# Reading a Mixed Surface: Swaps Against a Reductase Fragment

The chemical problem here is a surface that won't settle on one character. Exposed strands offer backbone for pairing, with greasy side chains close by. Arginines and acids crowd the same patch, so a charge that suits one neighbor can offend the next. A small binder has to satisfy all of this at once.

The target is ribonucleoside-diphosphate reductase from Hyphomicrobiales, possibly just one domain of it. This enzyme family makes the building blocks of DNA. Everything I say about structure or binding comes from computation; none of it has been measured at the bench.

Target sequence: MSRERLPNCRPCETIDVVHGGIVYTAGIGRYDDGRIAEVFLNAAKSGTAVQAIAHDSAVLISFALQYGAPVEAMRAALARDADGAATGPVGALLDLLAEGDR

Starting binder, 82 residues: SLRSIARAVRRALRKYGFDKNPKVKAYIDDGNLRANITFSDGSRSRAFIMPESNGDPDFADLLFKKGDKNHVIRIPVREFYQ

Predicted starting complex, target first:
Amino acid sequence: MSRERLPNCRPCETIDVVHGGIVYTAGIGRYDDGRIAEVFLNAAKSGTAVQAIAHDSAVLISFALQYGAPVEAMRAALARDADGAATGPVGALLDLLAEGDR
Amino acid sequence: SLRSIARAVRRALRKYGFDKNPKVKAYIDDGNLRANITFSDGSRSRAFIMPESNGDPDFADLLFKKGDKNHVIRIPVREFYQ
């Protein structure tokens, strides 16, 4: 297994993800061919625990992406509530990314 | 220190051609490491300094905006202590 890296200086897109009353700023980075390669996730006014989870989640997603995990596989693995909605901010983020990639 | 972090941010902005002499102030906001950047044209960005996206502890990622575009620059953490 080998990591497919991004350049040290690269473009990024940002979107807001709202979940559970918390606003997250998500950063999305892509390879030159358009595949999503990294995400950043920063929680606003959330306290230390939520922020740490957001940061770790983003790092793990980025790790998986750069080792070749498909976005849809990660999205499909995450929990849903009874109405089919994402139960957490990571699932909400991946839902938005799946919509944009169609 | 926050001063060393600000210096590292300025160096990164110069290195990749974003500005020759930006003004930068690093600070902690609600547990987040951030930097206020003022570019020579007077425009401003409130940047995030975040863990490197793939978890390398020797680097951090600076996420900032200039114009209508967001950018990420990978910065060696060693520079935060110089």
């Amino acid at each position: 297994m080998s990591r497919e890296r991004l350049p040290n200086c690269r473009p990024c897109e940002t979107i807001d993800v709202v979940h559970g009353g918390i606003v997250y700023t998500a950063g999305i980075g892509r390879y030159d061919d358009g595949r999503i390669a990294e995400v950043f996730l920063n929680a606003a006014k959330s306290g230390t625990a939520v922020q740490a989870i957001a940061h770790d989640s983003a790092v793990l997603i980025s790790f998986a992406l750069q080792y070749g995990a498909p976005v849809e596989a990660m999205r499909a693995a995450l929990a849903r509530d009874a109405d089919g909605a994402a139960t957490g901010p990571v699932g909400a983020l991946l839902d938005l990314l799946a919509e944009g990639d169609r | 220190s926050l001063r060393s972090i600000a210096r590292a941010v300025r160096r990164a902005l110069r290195k990749y051609g974003f500005d020759k002499n930006p003004k930068v102030k690093a600070y902690i906001d609600d547990g987040n490491l951030r930097a206020n950047i003022t570019f020579s044209d007077g425009s401003r960005s409130r940047a995030f300094i975040m863990p490197e996206s793939n978890g390398d502890p020797d680097f951090a990622d600076l996420l900032f905006k200039k114009g209508d575009k967001n950018h990420v620059i990978r910065i060696p953490v060693r520079e935060f202590y110089q």

In the starting model, the binder's fifth strand pairs with the target's strand around C9 to C12: binder N70, V72 and R74 make backbone hydrogen bonds with target C12, R10 and N8. Binder D61 forms a salt bridge with target R10, while binder M50 and F48 lie against target F40 and N42. Each candidate below changes the best design so far.

## M50->Y

The way I see it, M50->Y is a predicted non-event for binding, and the binder keeps M50. This residue sits on the third strand and packs on target F40; Y50 does the same. One greasy contact probably stands in for another. Nearby, binder E52 loses its salt bridge with target R3 and ends up close to target D56, a like charge.

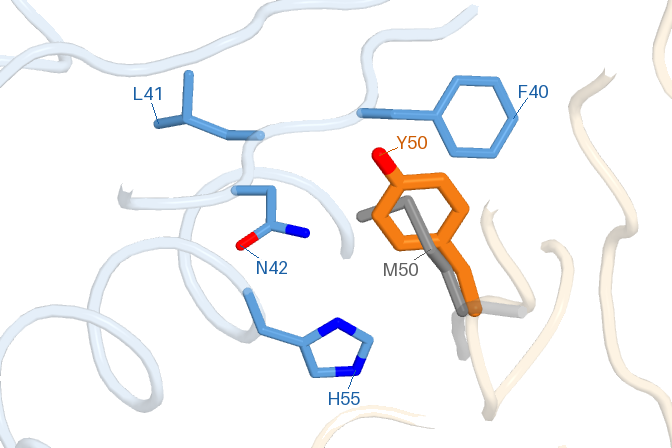
Close-up of M50->Y, with the old side chain gray, the new one orange and target residues F40, N42 and H55 in blue. Each close-up shows one of several predicted models, with close polar atoms joined by dashes; the description keeps to bonds found in a majority of the models.

## M50->Y, N54->Q, N70->F

Carrying M50->Y, N54->Q and N70->F together, the modelled complex appears more stable than the best design so far, and all three swaps are carried forward. Loop residue N54 had side-chain hydrogen bonds to target R3 and Q66; Q54 keeps only a backbone one to R3. On strand five, F70 retains N70's backbone pairing with target C12 and its packing on C12 and T14, but not the hydrogen bond to T14. The larger aromatic surface may help there. M50->Y did nothing alone, so the gain needs at least one of the other two, and this candidate can't say which.

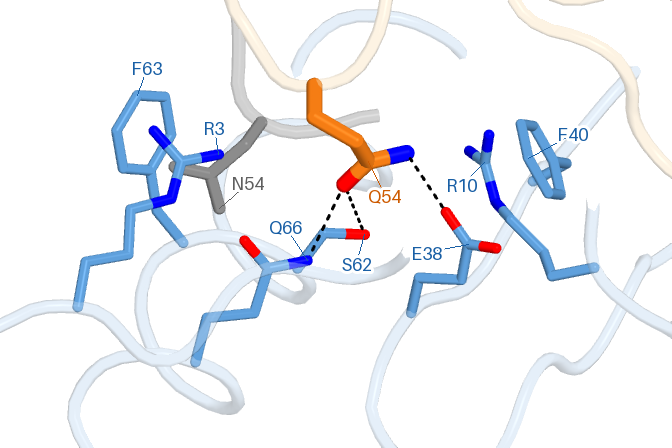
Close-up of N54->Q near target residues R3, F63 and Q66.

## F48->E, F70->S, V72->I

Given F48->E, F70->S and V72->I, the variant is expected to fall short of the best design so far in binding the target, so none is kept. On strand three, F48 packs on target T25 and N42; E48 only hydrogen-bonds to N42. On strand five, S70 holds the backbone pairing with target C12 but loses packing on T14, while I72 keeps every contact V72 had. My inference is that lost hydrophobic surface at 48 and 70 hurts, though the three swaps aren't separated.

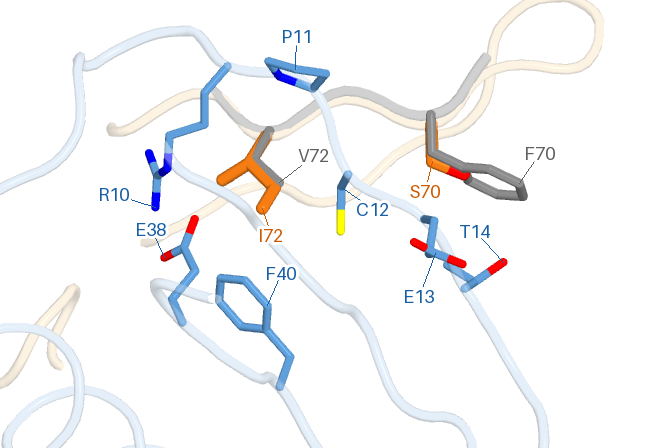
Close-up of V72->I and F70->S, with target residues R10, C12, T14 and F40.

## N32->M

Variant N32->M on the binder; predicted affinity increased relative to the best design so far, and M32 is carried forward. This strand-two residue had been hydrogen-bonding to target N42 and Q51. M32 gives up both bonds and packs on N42 instead, while binder Y50 picks up a hydrogen bond to N42. The swap stands alone, so the credit is its own. A flexible, greasy side chain probably pays less to shed water than a polar one.

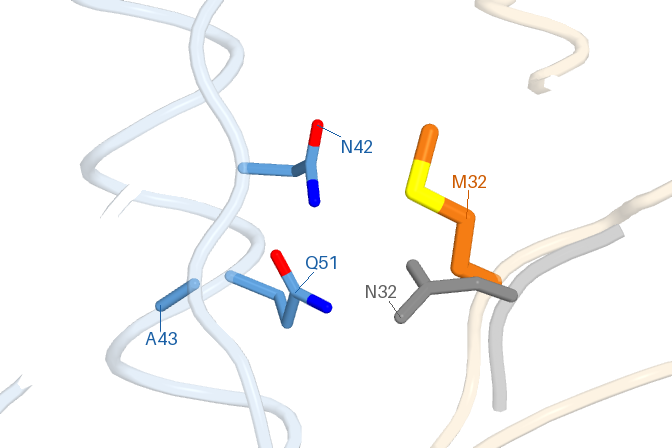
Close-up of N32->M beside target residues N42, A43 and Q51.

## M32->Q, H71->V, V72->N

The way I see it, M32->Q with H71->V and V72->N is a loss for predicted binding, and a large one; the best design so far stands. Q32 still packs on target N42. H71, on strand five, makes only glancing contact with the target, and so does V71. N72 keeps the backbone pairing with target R10 but no longer packs on C12. Placing a polar side chain in that greasy spot is a plausible cause, but the swaps came together.

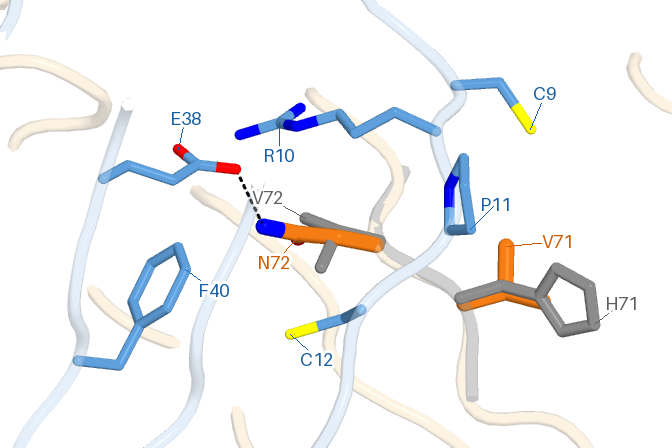
Close-up of V72->N and H71->V, with target residues C9, R10, C12 and F40.

## D30->R, F48->Q, Q54->L

Carrying D30->R, F48->Q and Q54->L, the complex is predicted to be about as stable as the best design so far, so nothing is carried forward. Loop residue D30 had hydrogen-bonded to the backbone of target K45 and S46; R30 packs on A44 and K45. Q48 trades packing on target T25 and N42 for a hydrogen bond to N42. L54 keeps its backbone hydrogen bond to target R3 but loses the side-chain one to the L6 backbone. Gains and losses may simply cancel.

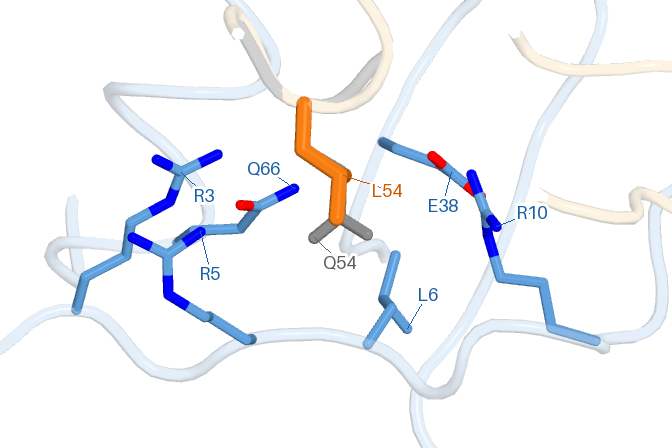
Close-up of Q54->L, with target residues R3, R5, L6 and Q66.

## Q54->S

Given Q54->S alone, the variant is expected to equal the best design so far in binding the target, and Q54 stays. S54 keeps the backbone hydrogen bond to target R3, while the side-chain bond to the L6 backbone disappears. That lost bond is apparently worth little, perhaps because water competes for it in an exposed loop.

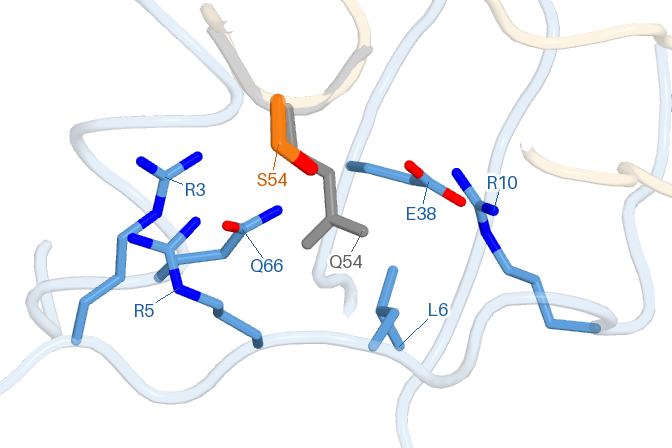
Close-up of Q54->S, with target residues R3, R5 and L6.

## F18->L, D30->F, E52->A

Variant F18->L, D30->F and E52->A on the binder; predicted affinity roughly matched to the best design so far, with no swap kept. In the loop after the first helix, L18 only grazes target C9, where F18 packed. F30 exchanges D30's hydrogen bonds for packing on target A44 and K45. A52 removes the negative charge close to target D56 and touches H55 only lightly. With three swaps at once, a gain at one position could be hiding a loss at another.

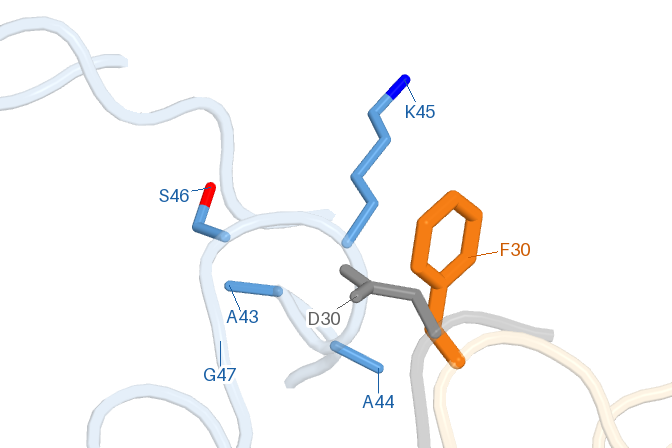
Close-up of D30->F against target residues A44, K45 and S46.

## D29->E, D30->F, Q54->D

The way I see it, D29->E with D30->F and Q54->D is a predicted gain for binding, and all three are carried forward. Residue 29, on strand one, has no steady target contact before or after. F30 again packs on target A44 and K45. D54 keeps the backbone hydrogen bond to target R3 and adds a salt bridge with R5. Opposite charges make that addition an attractive explanation, but the candidate doesn't isolate it.

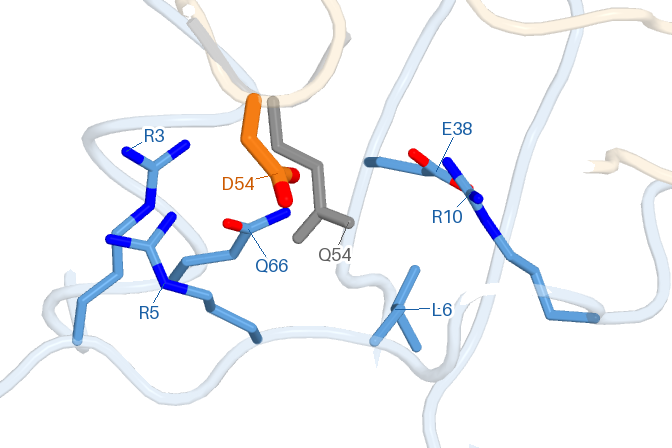
Close-up of Q54->D near target residues R3, R5 and L6.

## M32->Q, L63->I, F70->S

Carrying M32->Q, L63->I and F70->S, the modelled complex appears far less stable than the best design so far, and all three are dropped. M32 now packs on target A44 and Q51; Q32 replaces that with a hydrogen bond to N42. On strand four, I63 holds on to target F40 but loses C12. S70 keeps its pairing with C12 and loses T14. All three positions give up hydrophobic contact, which likely adds up.

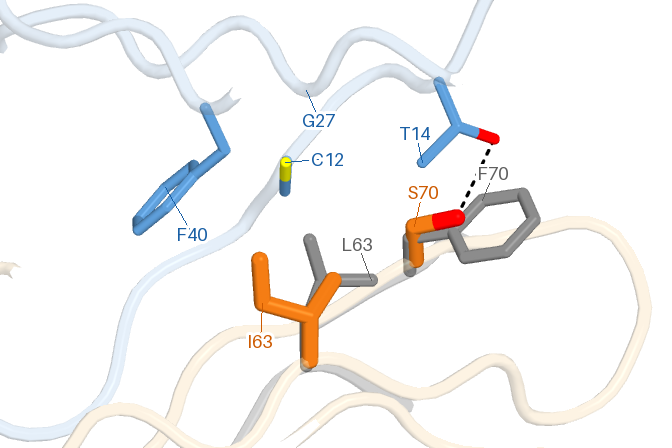
Close-up of F70->S and L63->I, with target residues C12, T14 and F40.

## D61->E

Given D61->E, the variant is expected to fall far short of the best design so far in binding the target; D61 stays. This strand-four residue bridges to target R10 and packs on F40, and E61 does both as well. The charge is unchanged, so the longer side chain is the likely culprit. Binder P51 and E52 also lose their contacts with target H55, but the contacts don't fully account for so large a drop.

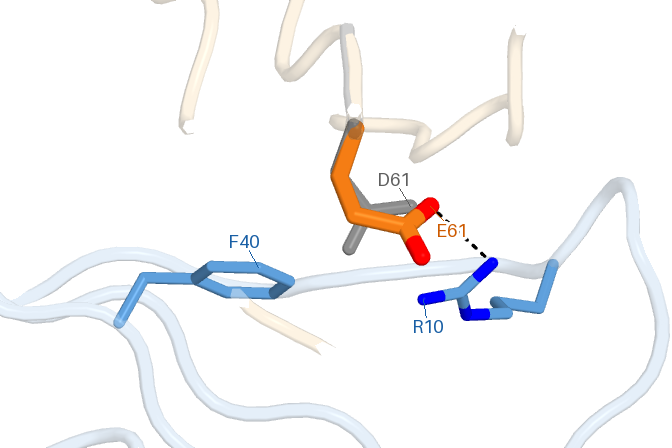
Close-up of D61->E with target residues R10 and F40.

## Y16->R, F30->V, I73->F

Variant Y16->R, F30->V and I73->F on the binder; predicted affinity decreased sharply relative to the best design so far, so none is kept. R16, on the first helix, and F73, on strand five, both still pack on target C9. V30 keeps K45, gains G47 and loses A44. The smaller side chain at 30 may cover less surface, but these contacts leave much of the drop unexplained.

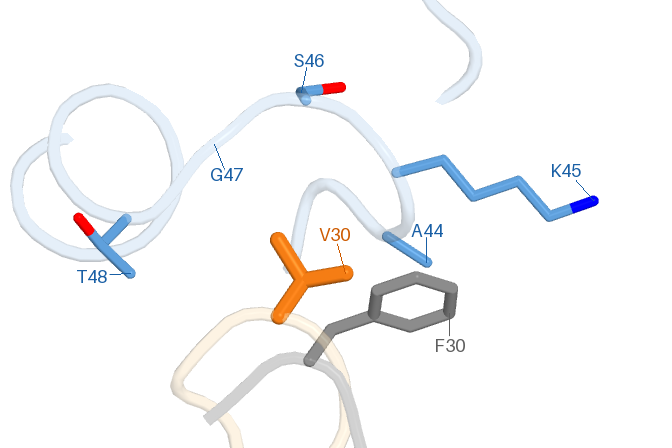
Close-up of F30->V, with target residues A44, K45 and G47.

## D61->R

The way I see it, D61->R is a heavy predicted loss for binding, and D61 stays again. The aspartate's salt bridge with target R10 can't survive this swap, since R61 brings a second positive charge. Repulsion is the natural inference. The model doesn't place the new complex reliably, so I read no replacement contacts from it.

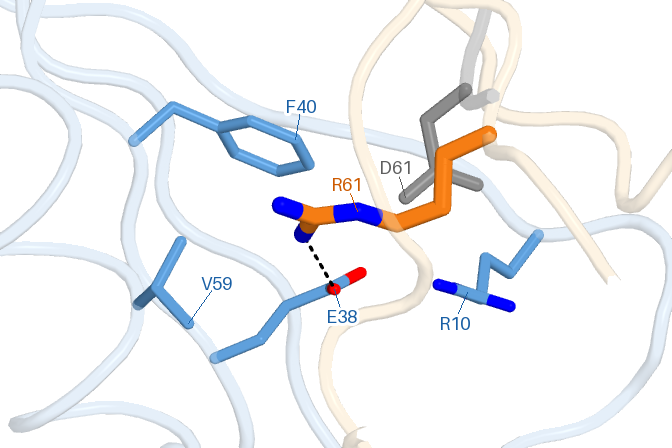
Close-up of D61->R, with target residues R10, E38 and F40.

## D54->G, D61->N, L63->I

Carrying D54->G, D61->N and L63->I, the complex is predicted to be much less stable than the best design so far, and nothing is carried forward. G54 keeps the backbone hydrogen bond to target R3 but has no side chain to reach R5. N61 hydrogen-bonds to target R10 without the negative charge, and loses F40. I63 again misses C12. Weaker pairing with R10 is a reasonable suspect, though not an isolated one.

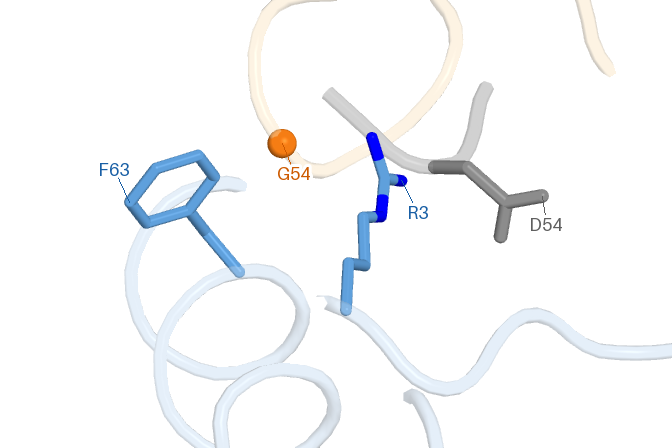
Close-up of D54->G near target residues R3 and F63, with the old binder laid onto the new pose.

## F30->D, Y50->V, F70->S

Given F30->D, Y50->V and F70->S, the variant is expected to fall well short of the best design so far in binding the target, so all three are left behind. D30 returns to hydrogen-bonding with the K45 backbone, without F30's packing. V50 keeps target F40 but loses N42. S70 gains a hydrogen bond to T14 in place of packing on it. Replacing two aromatics and shrinking a third contact probably costs more than the polar bonds return.

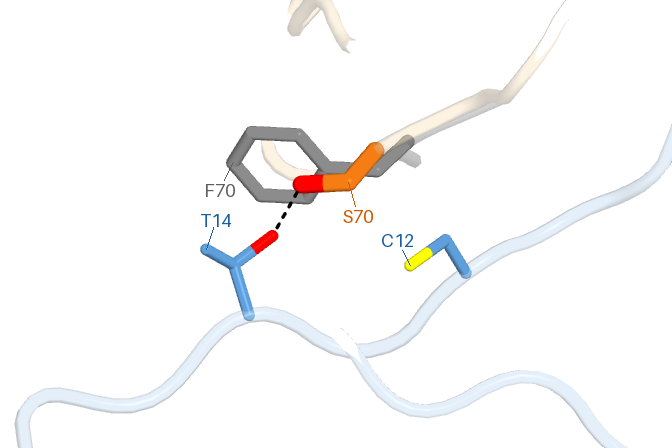
Close-up of F70->S with target residues C12 and T14.

## I73->V

Variant I73->V on the binder; predicted affinity matched to the best design so far, and I73 stays. V73 packs on target C9 just as I73 does, and the two are similarly greasy. The salt bridge between binder D54 and target R5 also vanishes in this model, without a visible penalty.

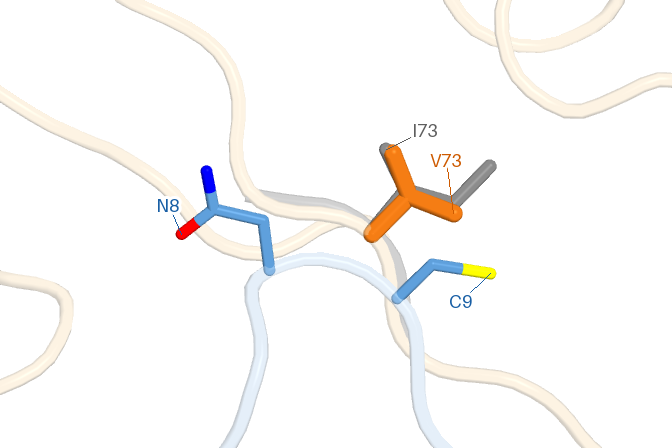
Close-up of I73->V with target residues N8 and C9.

## Where the design ends up

The overall best is the candidate that brought in E29, F30 and D54, on top of Y50, F70 and M32. It is predicted to bind far better than the starting design.

Final binder: SLRSIARAVRRALRKYGFDKNPKVKAYIEFGMLRANITFSDGSRSRAFIYPESDGDPDFADLLFKKGDKFHVIRIPVREFYQ

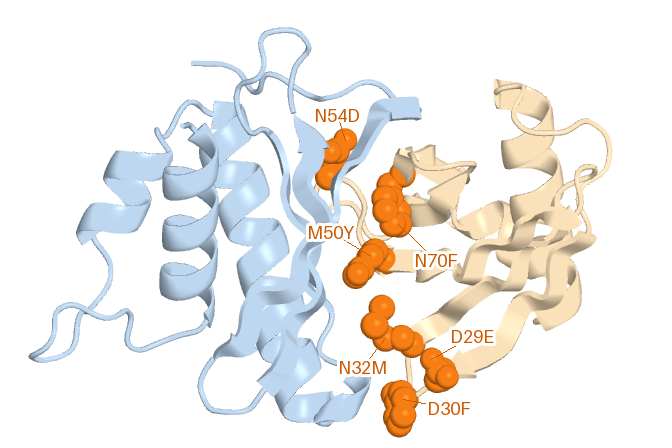
The whole final complex, target pale blue and binder pale orange, with side chains that differ from the start as orange spheres.

## What this target wants from a binder

The predictions favor a short acid at 61, facing target R10. Glutamate and arginine each fail there alone, and asparagine fails in company, so both charge and length seem to matter.

Strand five wants to pair with the target's strand while showing it greasy side chains. Phenylalanine at 70 arrives with a gain, and serine there appears in three losing candidates, always alongside other swaps. Valine suits 72; asparagine there sits in a heavy loss. At 73, isoleucine and valine look interchangeable.

At 32, methionine beats asparagine on its own, and glutamine appears only in losing groups. Leucine at 63 reaches both C12 and F40, while isoleucine, never tested alone, loses C12. Phenylalanine at 30 is promising but unproven: it joins one gain and one tie. At 50, tyrosine and methionine look equivalent in the starting design.

Position 54 is forgiving. Serine matches glutamine there, and aspartate's salt bridge with R5 may be a bonus rather than a necessity.

What to avoid, then, is positive charge facing R10, and polar side chains where the binder meets C12, T14 and F40. A new hydrogen bond, on these predictions, often doesn't repay the greasy contact it replaces.